Client: The target is a DUF6406 domain-containing protein from Streptomyces: MAGGVSVSYWLGEKTHQESLYDDWVNSMAAEVLLRNGVPAKRDGVRFIVRSVHLPEGLPVSVDLVVVTDQERDHLLGIGDTFPVREETWVLDRVENLPTLDWRVVLRKVE

The starting design is an 89-residue minibinder: NVIEFMREWFGEYGEDFYNLAQSEPVRKLYEEALSDNPSDEVIREFYAELVRQFAESEGISEKTAEYVLNSPGFLNVGRKIVEALKKAQ

The predicted pose of the binder on its target:
Amino acid sequence: MAGGVSVSYWLGEKTHQESLYDDWVNSMAAEVLLRNGVPAKRDGVRFIVRSVHLPEGLPVSVDLVVVTDQERDHLLGIGDTFPVREETWVLDRVENLPTLDWRVVLRKVE
Amino acid sequence: NVIEFMREWFGEYGEDFYNLAQSEPVRKLYEEALSDNPSDEVIREFYAELVRQFAESEGISEKTAEYVLNSPGFLNVGRKIVEALKKAQ
Repeated sequence: MAGGVSVSYWLGEKTHQESLYDDWVNSMAAEVLLRNGVPAKRDGVRFIVRSVHLPEGLPVSVDLVVVTDQERDHLLGIGDTFPVREETWVLDRVENLPTLDWRVVLRKVE
Repeated sequence: NVIEFMREWFGEYGEDFYNLAQSEPVRKLYEEALSDNPSDEVIREFYAELVRQFAESEGISEKTAEYVLNSPGFLNVGRKIVEALKKAQ
């Protein structure tokens, strides 16, 4: 069991707080959230957002680096897919634009 | 706790960042960053060394790591890490 599991598991019955924690963990199982200035790692894959572009009047685009055995660069719009090993992932959304506290959300398809 | 913060922000790398923060290459900066009133530059240097160690251990090119180092959000991430580590003490 991964670190960060609530101590409430030792109480024997799932509490309301424990249920909310499980829902949160399960919803994140298919998504990777990338914050401004933060590299992330999931299942041995490293994700780095180089930049987020929001030109006036144009769709947002994200310059993403995906690192497995090699680095691959992707220029993505919302809904664009990209490979991660044998899997297909999608740029699901970008939140909190145009602030510096933006977040890029990637989701595993299938 | 600090591990939960690191996982939320860094994903599965969270524990690695926690261990790296206490490792030999980062230890002097760690001590300065956890002082009572660390400067912005100390915080930047601390997180910069963490990112460099991350890039080295994960096989990420120095060029790619530089995008993280030059991110407009960089100092804020460093502050959040220091805040979490101080609470873990």

Consultant: All structures and outcomes here are model predictions, so experiments might show something different.

Client: Is mutating the binder's Glu12 to Asp predicted to strengthen or weaken the complex?

Consultant: Strengthen it, so Asp12 enters the working design. In helix 2, Glu12 lies against the target's Lys41 and Arg42 and hydrogen-bonds to the backbone of Lys41 and Asp43, near Asp43's like charge. Asp keeps all that and adds a salt bridge to Arg42, so the shorter side chain may place its charge better in this pose. Elsewhere, binder Ile60 gains contact with target Ile48, while binder Val68 leaves target Pro39.

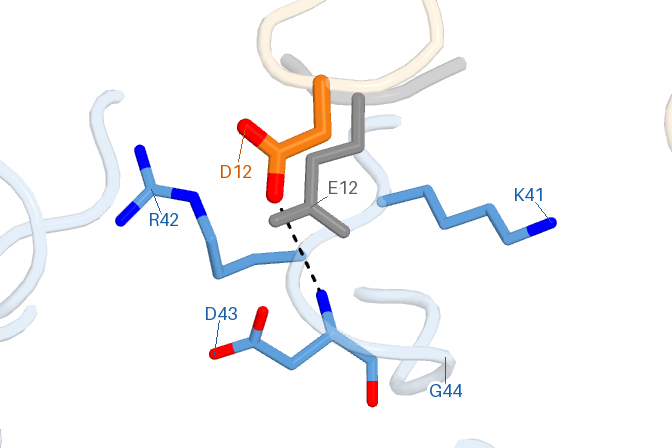
Glu12 to Asp, with the old side chain in gray, the new one in orange, and the target's Lys41, Arg42, Asp43 and Gly44 in blue. Each close-up shows one of several predicted models, with close polar atoms joined by dashes; the text goes by what most predictions agree on, which may be fewer bonds.

Client: Is Trp9 to Tyr expected to increase affinity?

Consultant: No, a decrease is expected, and Trp9 stays. Either ring, projecting from helix 1, rests against the target's Arg35 and Val38. With the partners unchanged, I can only infer that tryptophan's broader ring covers them better.

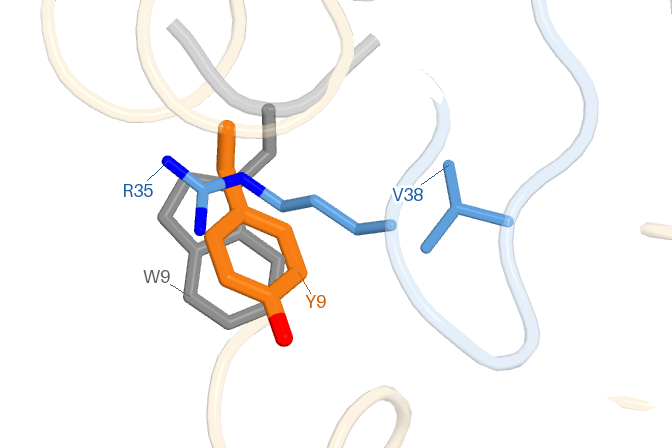
Trp9 to Tyr beside target Arg35 and Val38, with the old binder laid onto the new pose.

Client: I need a binder at least as good as the working design. Does Gly73 to Asn clear that bar?

Consultant: Yes, it surpasses it in the predictions, and Asn73 is carried forward. Gly73, in helix 6, only grazes the target's Asn36. Asparagine lies against that loop residue and hydrogen-bonds to its backbone, plausibly because a small amide suits an exposed polar loop. Binder Val68 also picks up contact with target Ile48.

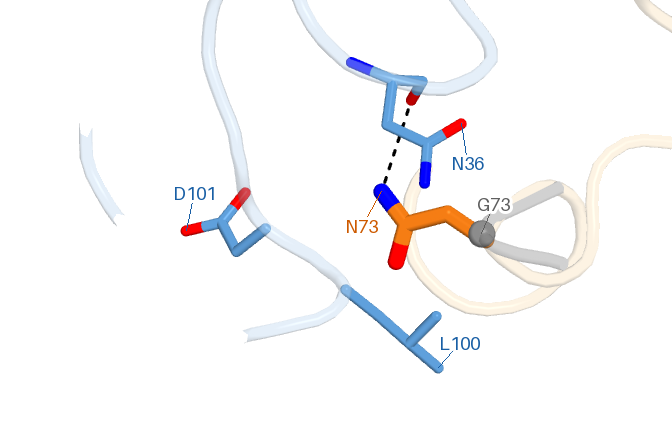
Gly73 to Asn, shown with target Asn36, Leu100 and Asp101.

Client: Might the Phe54 to Tyr mutant be expected to bind more poorly?

Consultant: Yes, much poorer binding is expected, so the working design keeps Phe54. That helix 4 ring sits against the target's Pro39. Tyrosine adds only a hydroxyl, yet the mutant has no reliably predicted pose, so there are no new contacts to explain the drop.

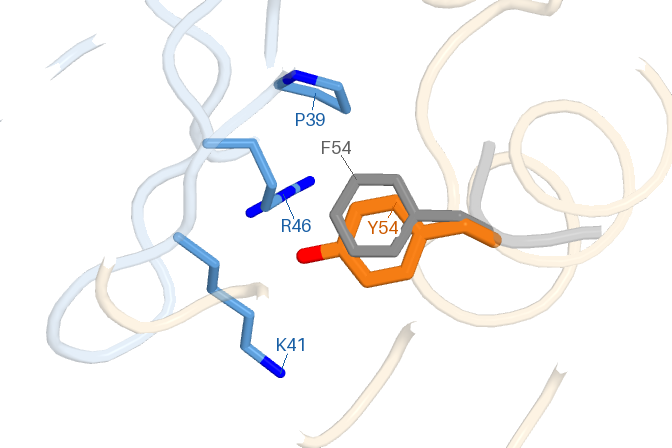
Phe54 to Tyr near target Pro39, Lys41 and Arg46, with the mutant laid onto the earlier design's pose.

Client: Does Glu58 to Arg strengthen or weaken the modelled complex?

Consultant: It weakens it greatly, and Glu58 stays. This binder loop residue forms salt bridges with the target's Lys41 and Arg46, and its backbone hydrogen-bonds to Arg46. The mutant cannot be placed on the target with confidence. The likely cause is that arginine removes the salt bridges and brings a positive charge to an already positive patch.

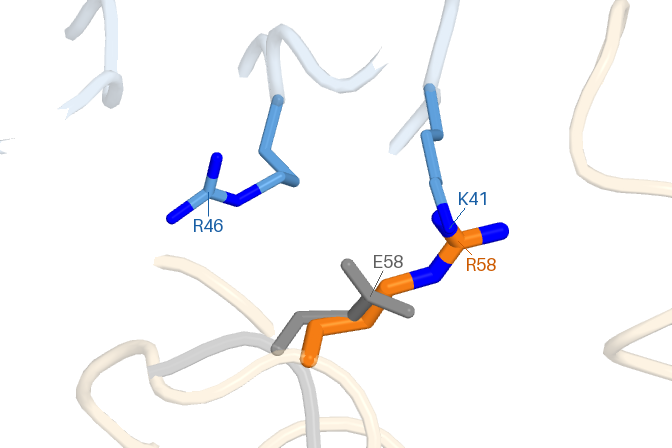
Glu58 to Arg near target Lys41 and Arg46, with the mutant laid onto the earlier design's pose.

Client: Should I expect higher affinity from Ala65 to Leu in the binder?

Consultant: Yes, an increase is expected, and Leu65 joins Asp12 and Asn73 in the working design. Neither residue at this helix 5 position touches the target consistently, and binder Val68 even loses its contact with target Ile48. The contacts don't account for the gain. Leucine may fill out the binder's own packing, but that is conjecture.

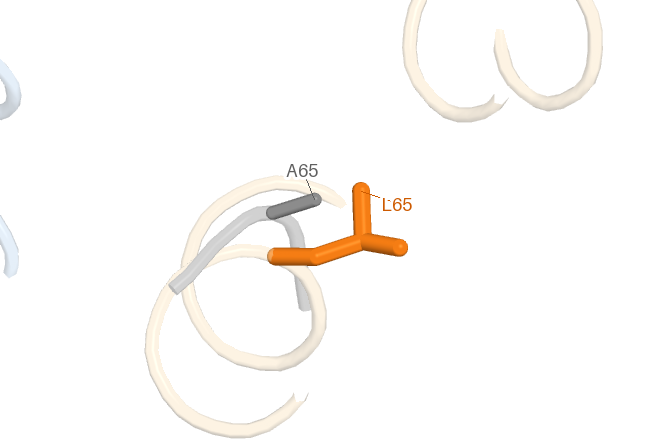
Ala65 to Leu, with no target residue close enough to be drawn.

Client: If Asp12 goes back to Glu, is that mutant at least as good as the working design?

Consultant: No, it is predicted to fall short, so Asp12 remains. Both acids lie against the target's Lys41 and Arg42 and hydrogen-bond to the backbone of Lys41 and Asp43. Glu also reaches the backbone of target Gly44, to no evident benefit. Asp12's salt bridge to Arg42 is absent from the current model, so it cannot explain the preference.

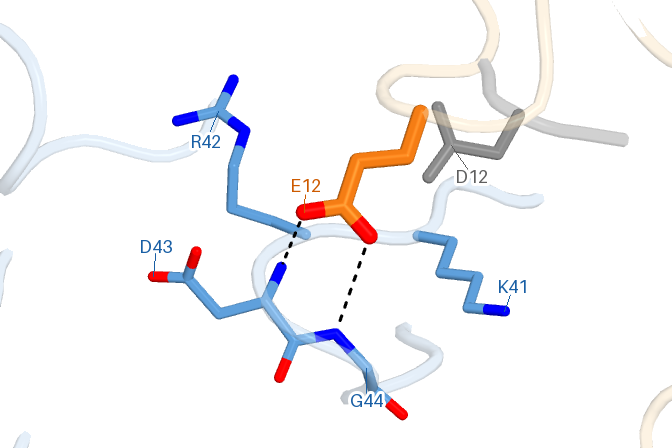
Asp12 to Glu, shown with target Lys41, Arg42, Asp43 and Gly44.

Client: Might Lys63 to Ala make binding poorer?

Consultant: No, predicted binding is similar, and the working design keeps Lys63. This helix 5 lysine sits near the target's Arg50, a like charge, whereas alanine makes no lasting contact. Removing the apparent repulsion gains nothing, perhaps because a flexible lysine can already turn toward solvent.

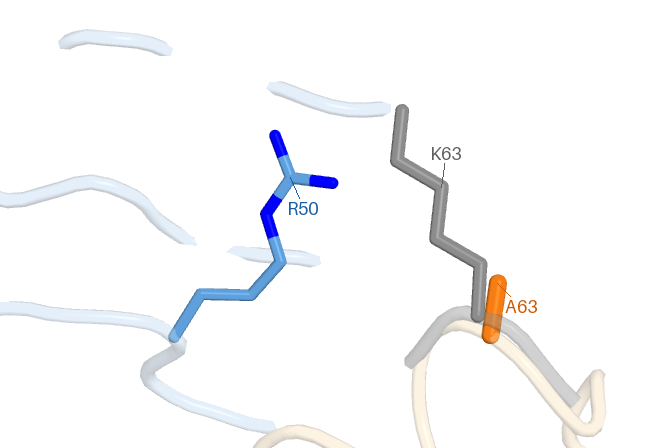
Lys63 to Ala, shown with target Arg50.

Client: Which way does Trp9 to Phe move the predicted strength of the complex?

Consultant: It weakens it, so Trp9 is retained. Where tryptophan covers the target's Arg35 and Val38, phenylalanine just brushes Arg35. Binder Glu8 loses its salt bridge to Arg35, and binder Phe10 and Asp12 lose their backbone hydrogen bonds to target Lys41. New contacts don't compensate: salt bridges from binder Asp12 and Lys80 to target Arg42 and Asp101, respectively, and binder Phe54 against Lys41. The larger ring may help seat this whole stretch.

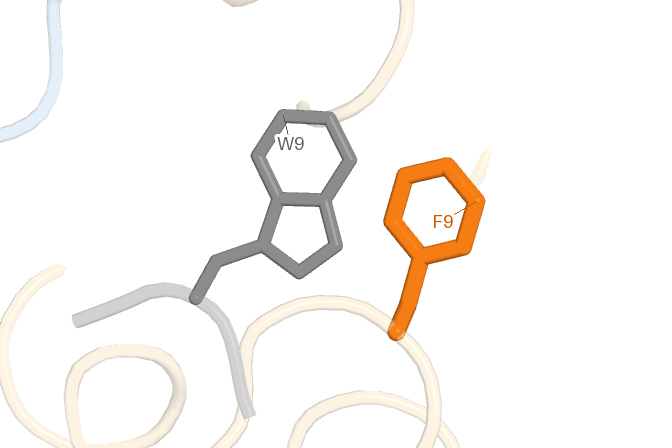
Trp9 to Phe, with the old binder laid onto the new pose and no target residue close enough to be drawn.

Client: Is Phe10 to Trp expected to raise affinity?

Consultant: No, it is expected to lower it, and Phe10 stays. In helix 1, Phe10 nestles against the target's Val38 and pairs backbone to backbone with Lys41. Tryptophan preserves both and also reaches target Pro39, so the contacts alone don't explain the loss. Its extra bulk may be awkward to accommodate.

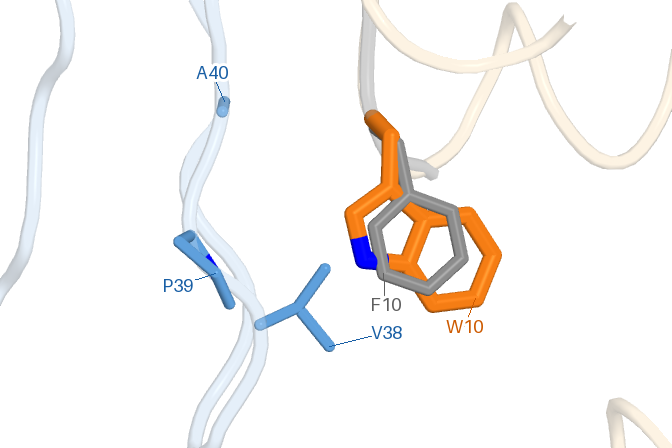
Phe10 to Trp near target Val38, Pro39 and Ala40, with the old binder laid onto the new pose.

Client: Does the Tyr67 to Trp mutant at least match the working design?

Consultant: No, it falls short in the predictions, so Tyr67 is kept. Both rings lie against the target's Arg50 from helix 5, a common pairing of aromatic and arginine side chains. Tryptophan finds no new partner, and binder Ile60 loses contact with target Ile48. The bigger ring may nudge the neighboring packing out of place.

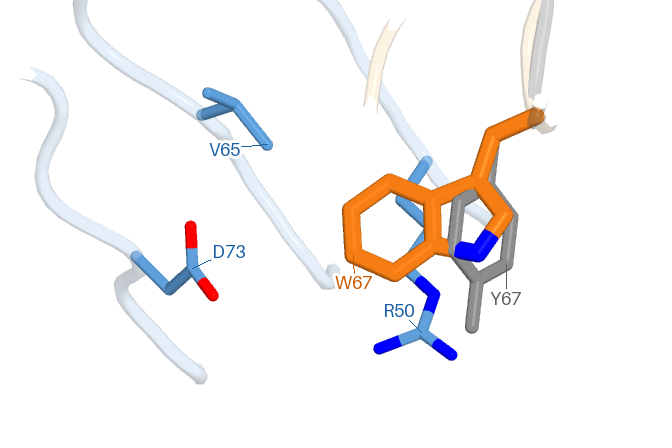
Tyr67 to Trp near target Arg50, Val65 and Asp73, with the old binder laid onto the new pose.

Client: Would you expect poorer binding if Asn73 returns to Gly?

Consultant: Yes, poorer binding is expected, and Asn73 stays. Glycine gives up both the packing against the target's Asn36 and the hydrogen bond to its backbone, leaving only a glancing touch. Mutating in either direction favors asparagine, which supports the idea that this contact matters.

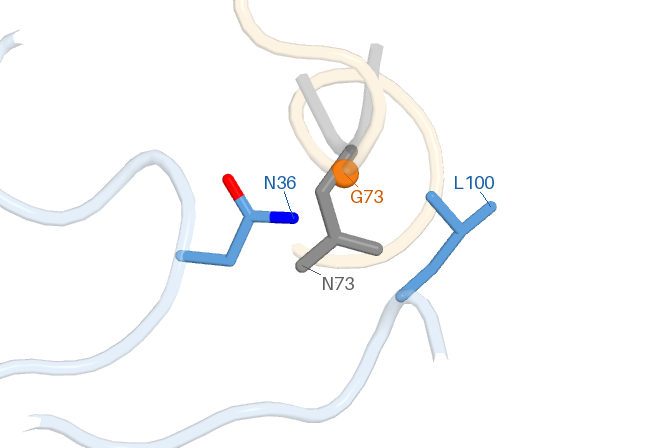
Asn73 to Gly, shown with target Asn36 and Leu100.

Client: On the present working design, is Phe54 to Tyr predicted to strengthen or weaken the complex?

Consultant: Strengthen it, and Tyr54 is carried forward. Here neither ring makes steady contact with the target. Binder Glu58 stops packing against target Lys41 and Arg46, though it keeps the salt bridges, so the contacts offer no explanation for the gain. The same mutation fared far worse earlier, and the only sequence difference is the binder's Leu65. Its effect seems to depend on the surrounding binder, although the earlier pose was too uncertain to say how.

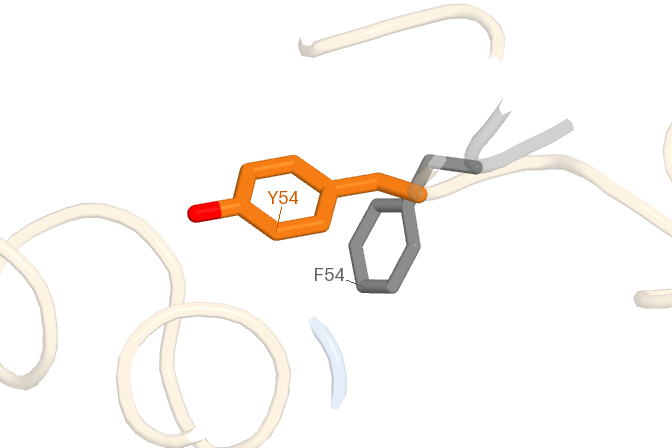
Phe54 to Tyr, with no target residue close enough to be drawn.

Client: With Tyr54 in place, is Trp9 to Phe expected to increase affinity?

Consultant: No, a large decrease is expected, so Trp9 remains. This time phenylalanine does hold onto the target's Arg35 and Val38, but binder Tyr13 comes away from target Pro39 and Ala40. Binder Tyr54 instead meets Pro39 and hydrogen-bonds to Ala40's backbone, and binder Asp12 settles against target Arg42. Each smaller ring at position 9 has done worse, which suggests that tryptophan's size matters even when the partners are the same.

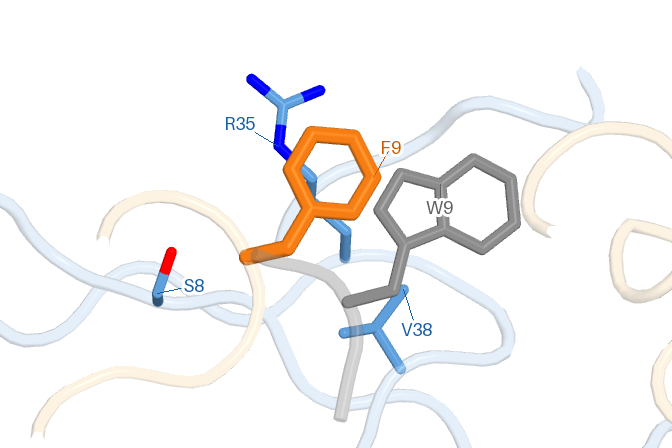
Trp9 to Phe, shown with target Ser8, Arg35 and Val38.

Client: And is Asp12 to Glu, on this background, at least as good as the working design?

Consultant: Yes, it is predicted to roughly match it, and without a gain Asp12 stays. Glu keeps the contact with the target's Lys41 and the hydrogen bonds to the Lys41 and Asp43 backbone. It adds packing against target Arg42 and Asp43 and a bond to Gly44's backbone, while binder Tyr13 reaches target Arg46. It also brings its charge near Asp43's, which may offset those additions. Asp's advantage appears to depend on context.

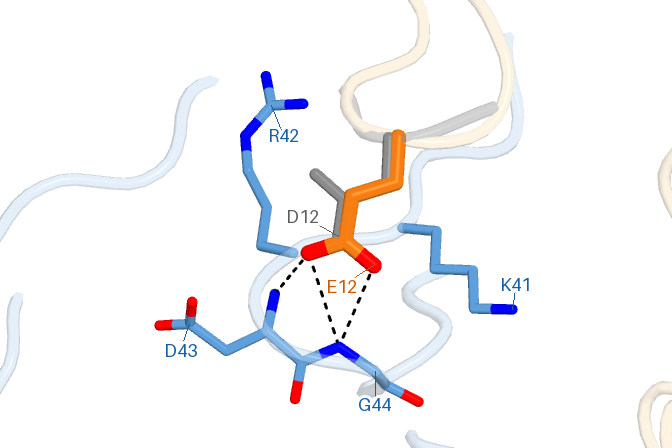
Asp12 to Glu beside target Lys41, Arg42, Asp43 and Gly44.

Client: Might the binder's Leu65 to Val mutant be expected to bind more poorly?

Consultant: Yes, far poorer binding is expected, and Leu65 is kept. Neither side chain has a steady target partner. Binder Asp12 and Glu58 gain packing against target Arg42 and Arg46, respectively, which doesn't explain a loss. Valine is shorter and less suited to helices than leucine. Since alanine also did worse, I infer that leucine's reach helps support the binder's fold.

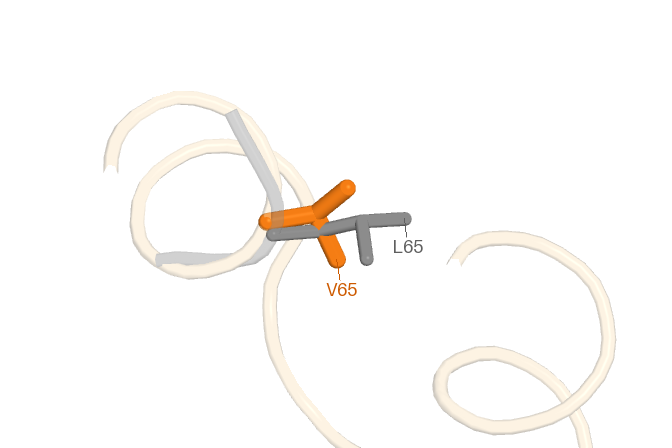
Leu65 to Val, with no target residue near enough to be drawn.

Client: Which design comes out best overall?

Consultant: The one carrying Glu12 to Asp, Phe54 to Tyr, Ala65 to Leu and Gly73 to Asn. It is predicted to bind far better than the starting design, with a confidently modelled interface.

Its sequence is: NVIEFMREWFGDYGEDFYNLAQSEPVRKLYEEALSDNPSDEVIREFYAELVRQYAESEGISEKTLEYVLNSPNFLNVGRKIVEALKKAQ

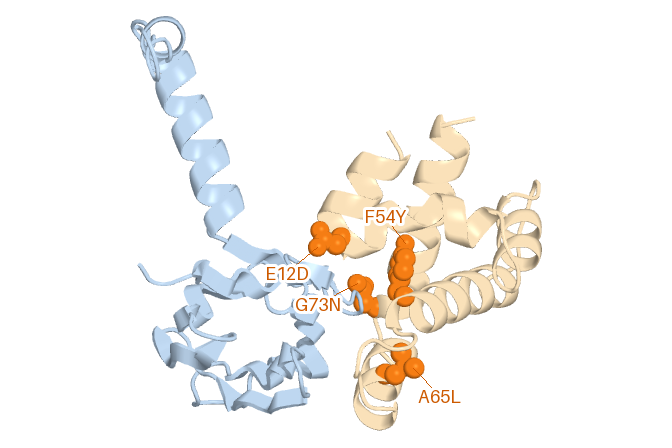
The whole final complex, with the target in pale blue, the binder in pale orange and the side chains that differ from the start as orange spheres.

Client: So what does this target want from a binder?

Consultant: The predictions favor aromatic cover along the target's Arg35 to Lys41 stretch: the binder's Trp9 on Arg35 and Val38, Phe10 on Val38, and Tyr13 on Pro39, Ala40 and Lys41. Binder positions 10 and 12 pair with Lys41's backbone, and Asp at 12 does as well as Glu or better. The target's positive charges are met by binder acids, Glu8 at Arg35 and Glu58 at Lys41 and Arg46. Target Asn36 suits a small amide, the binder's Asn73, and target Arg50 suits the binder's Tyr67.

Binder Ile60 and Thr64 pack against target Ile48, and Ser61 and Thr64 hydrogen-bond to target Glu71, though none of these is tested by mutation. Without steadily touching the target, the binder's Leu65 is favored, as is Tyr54 when Leu65 is present.

On the binder, the predictions argue against smaller rings at 9, tryptophan at 10 or 67, arginine at 58, glycine at 73, and alanine or valine at 65.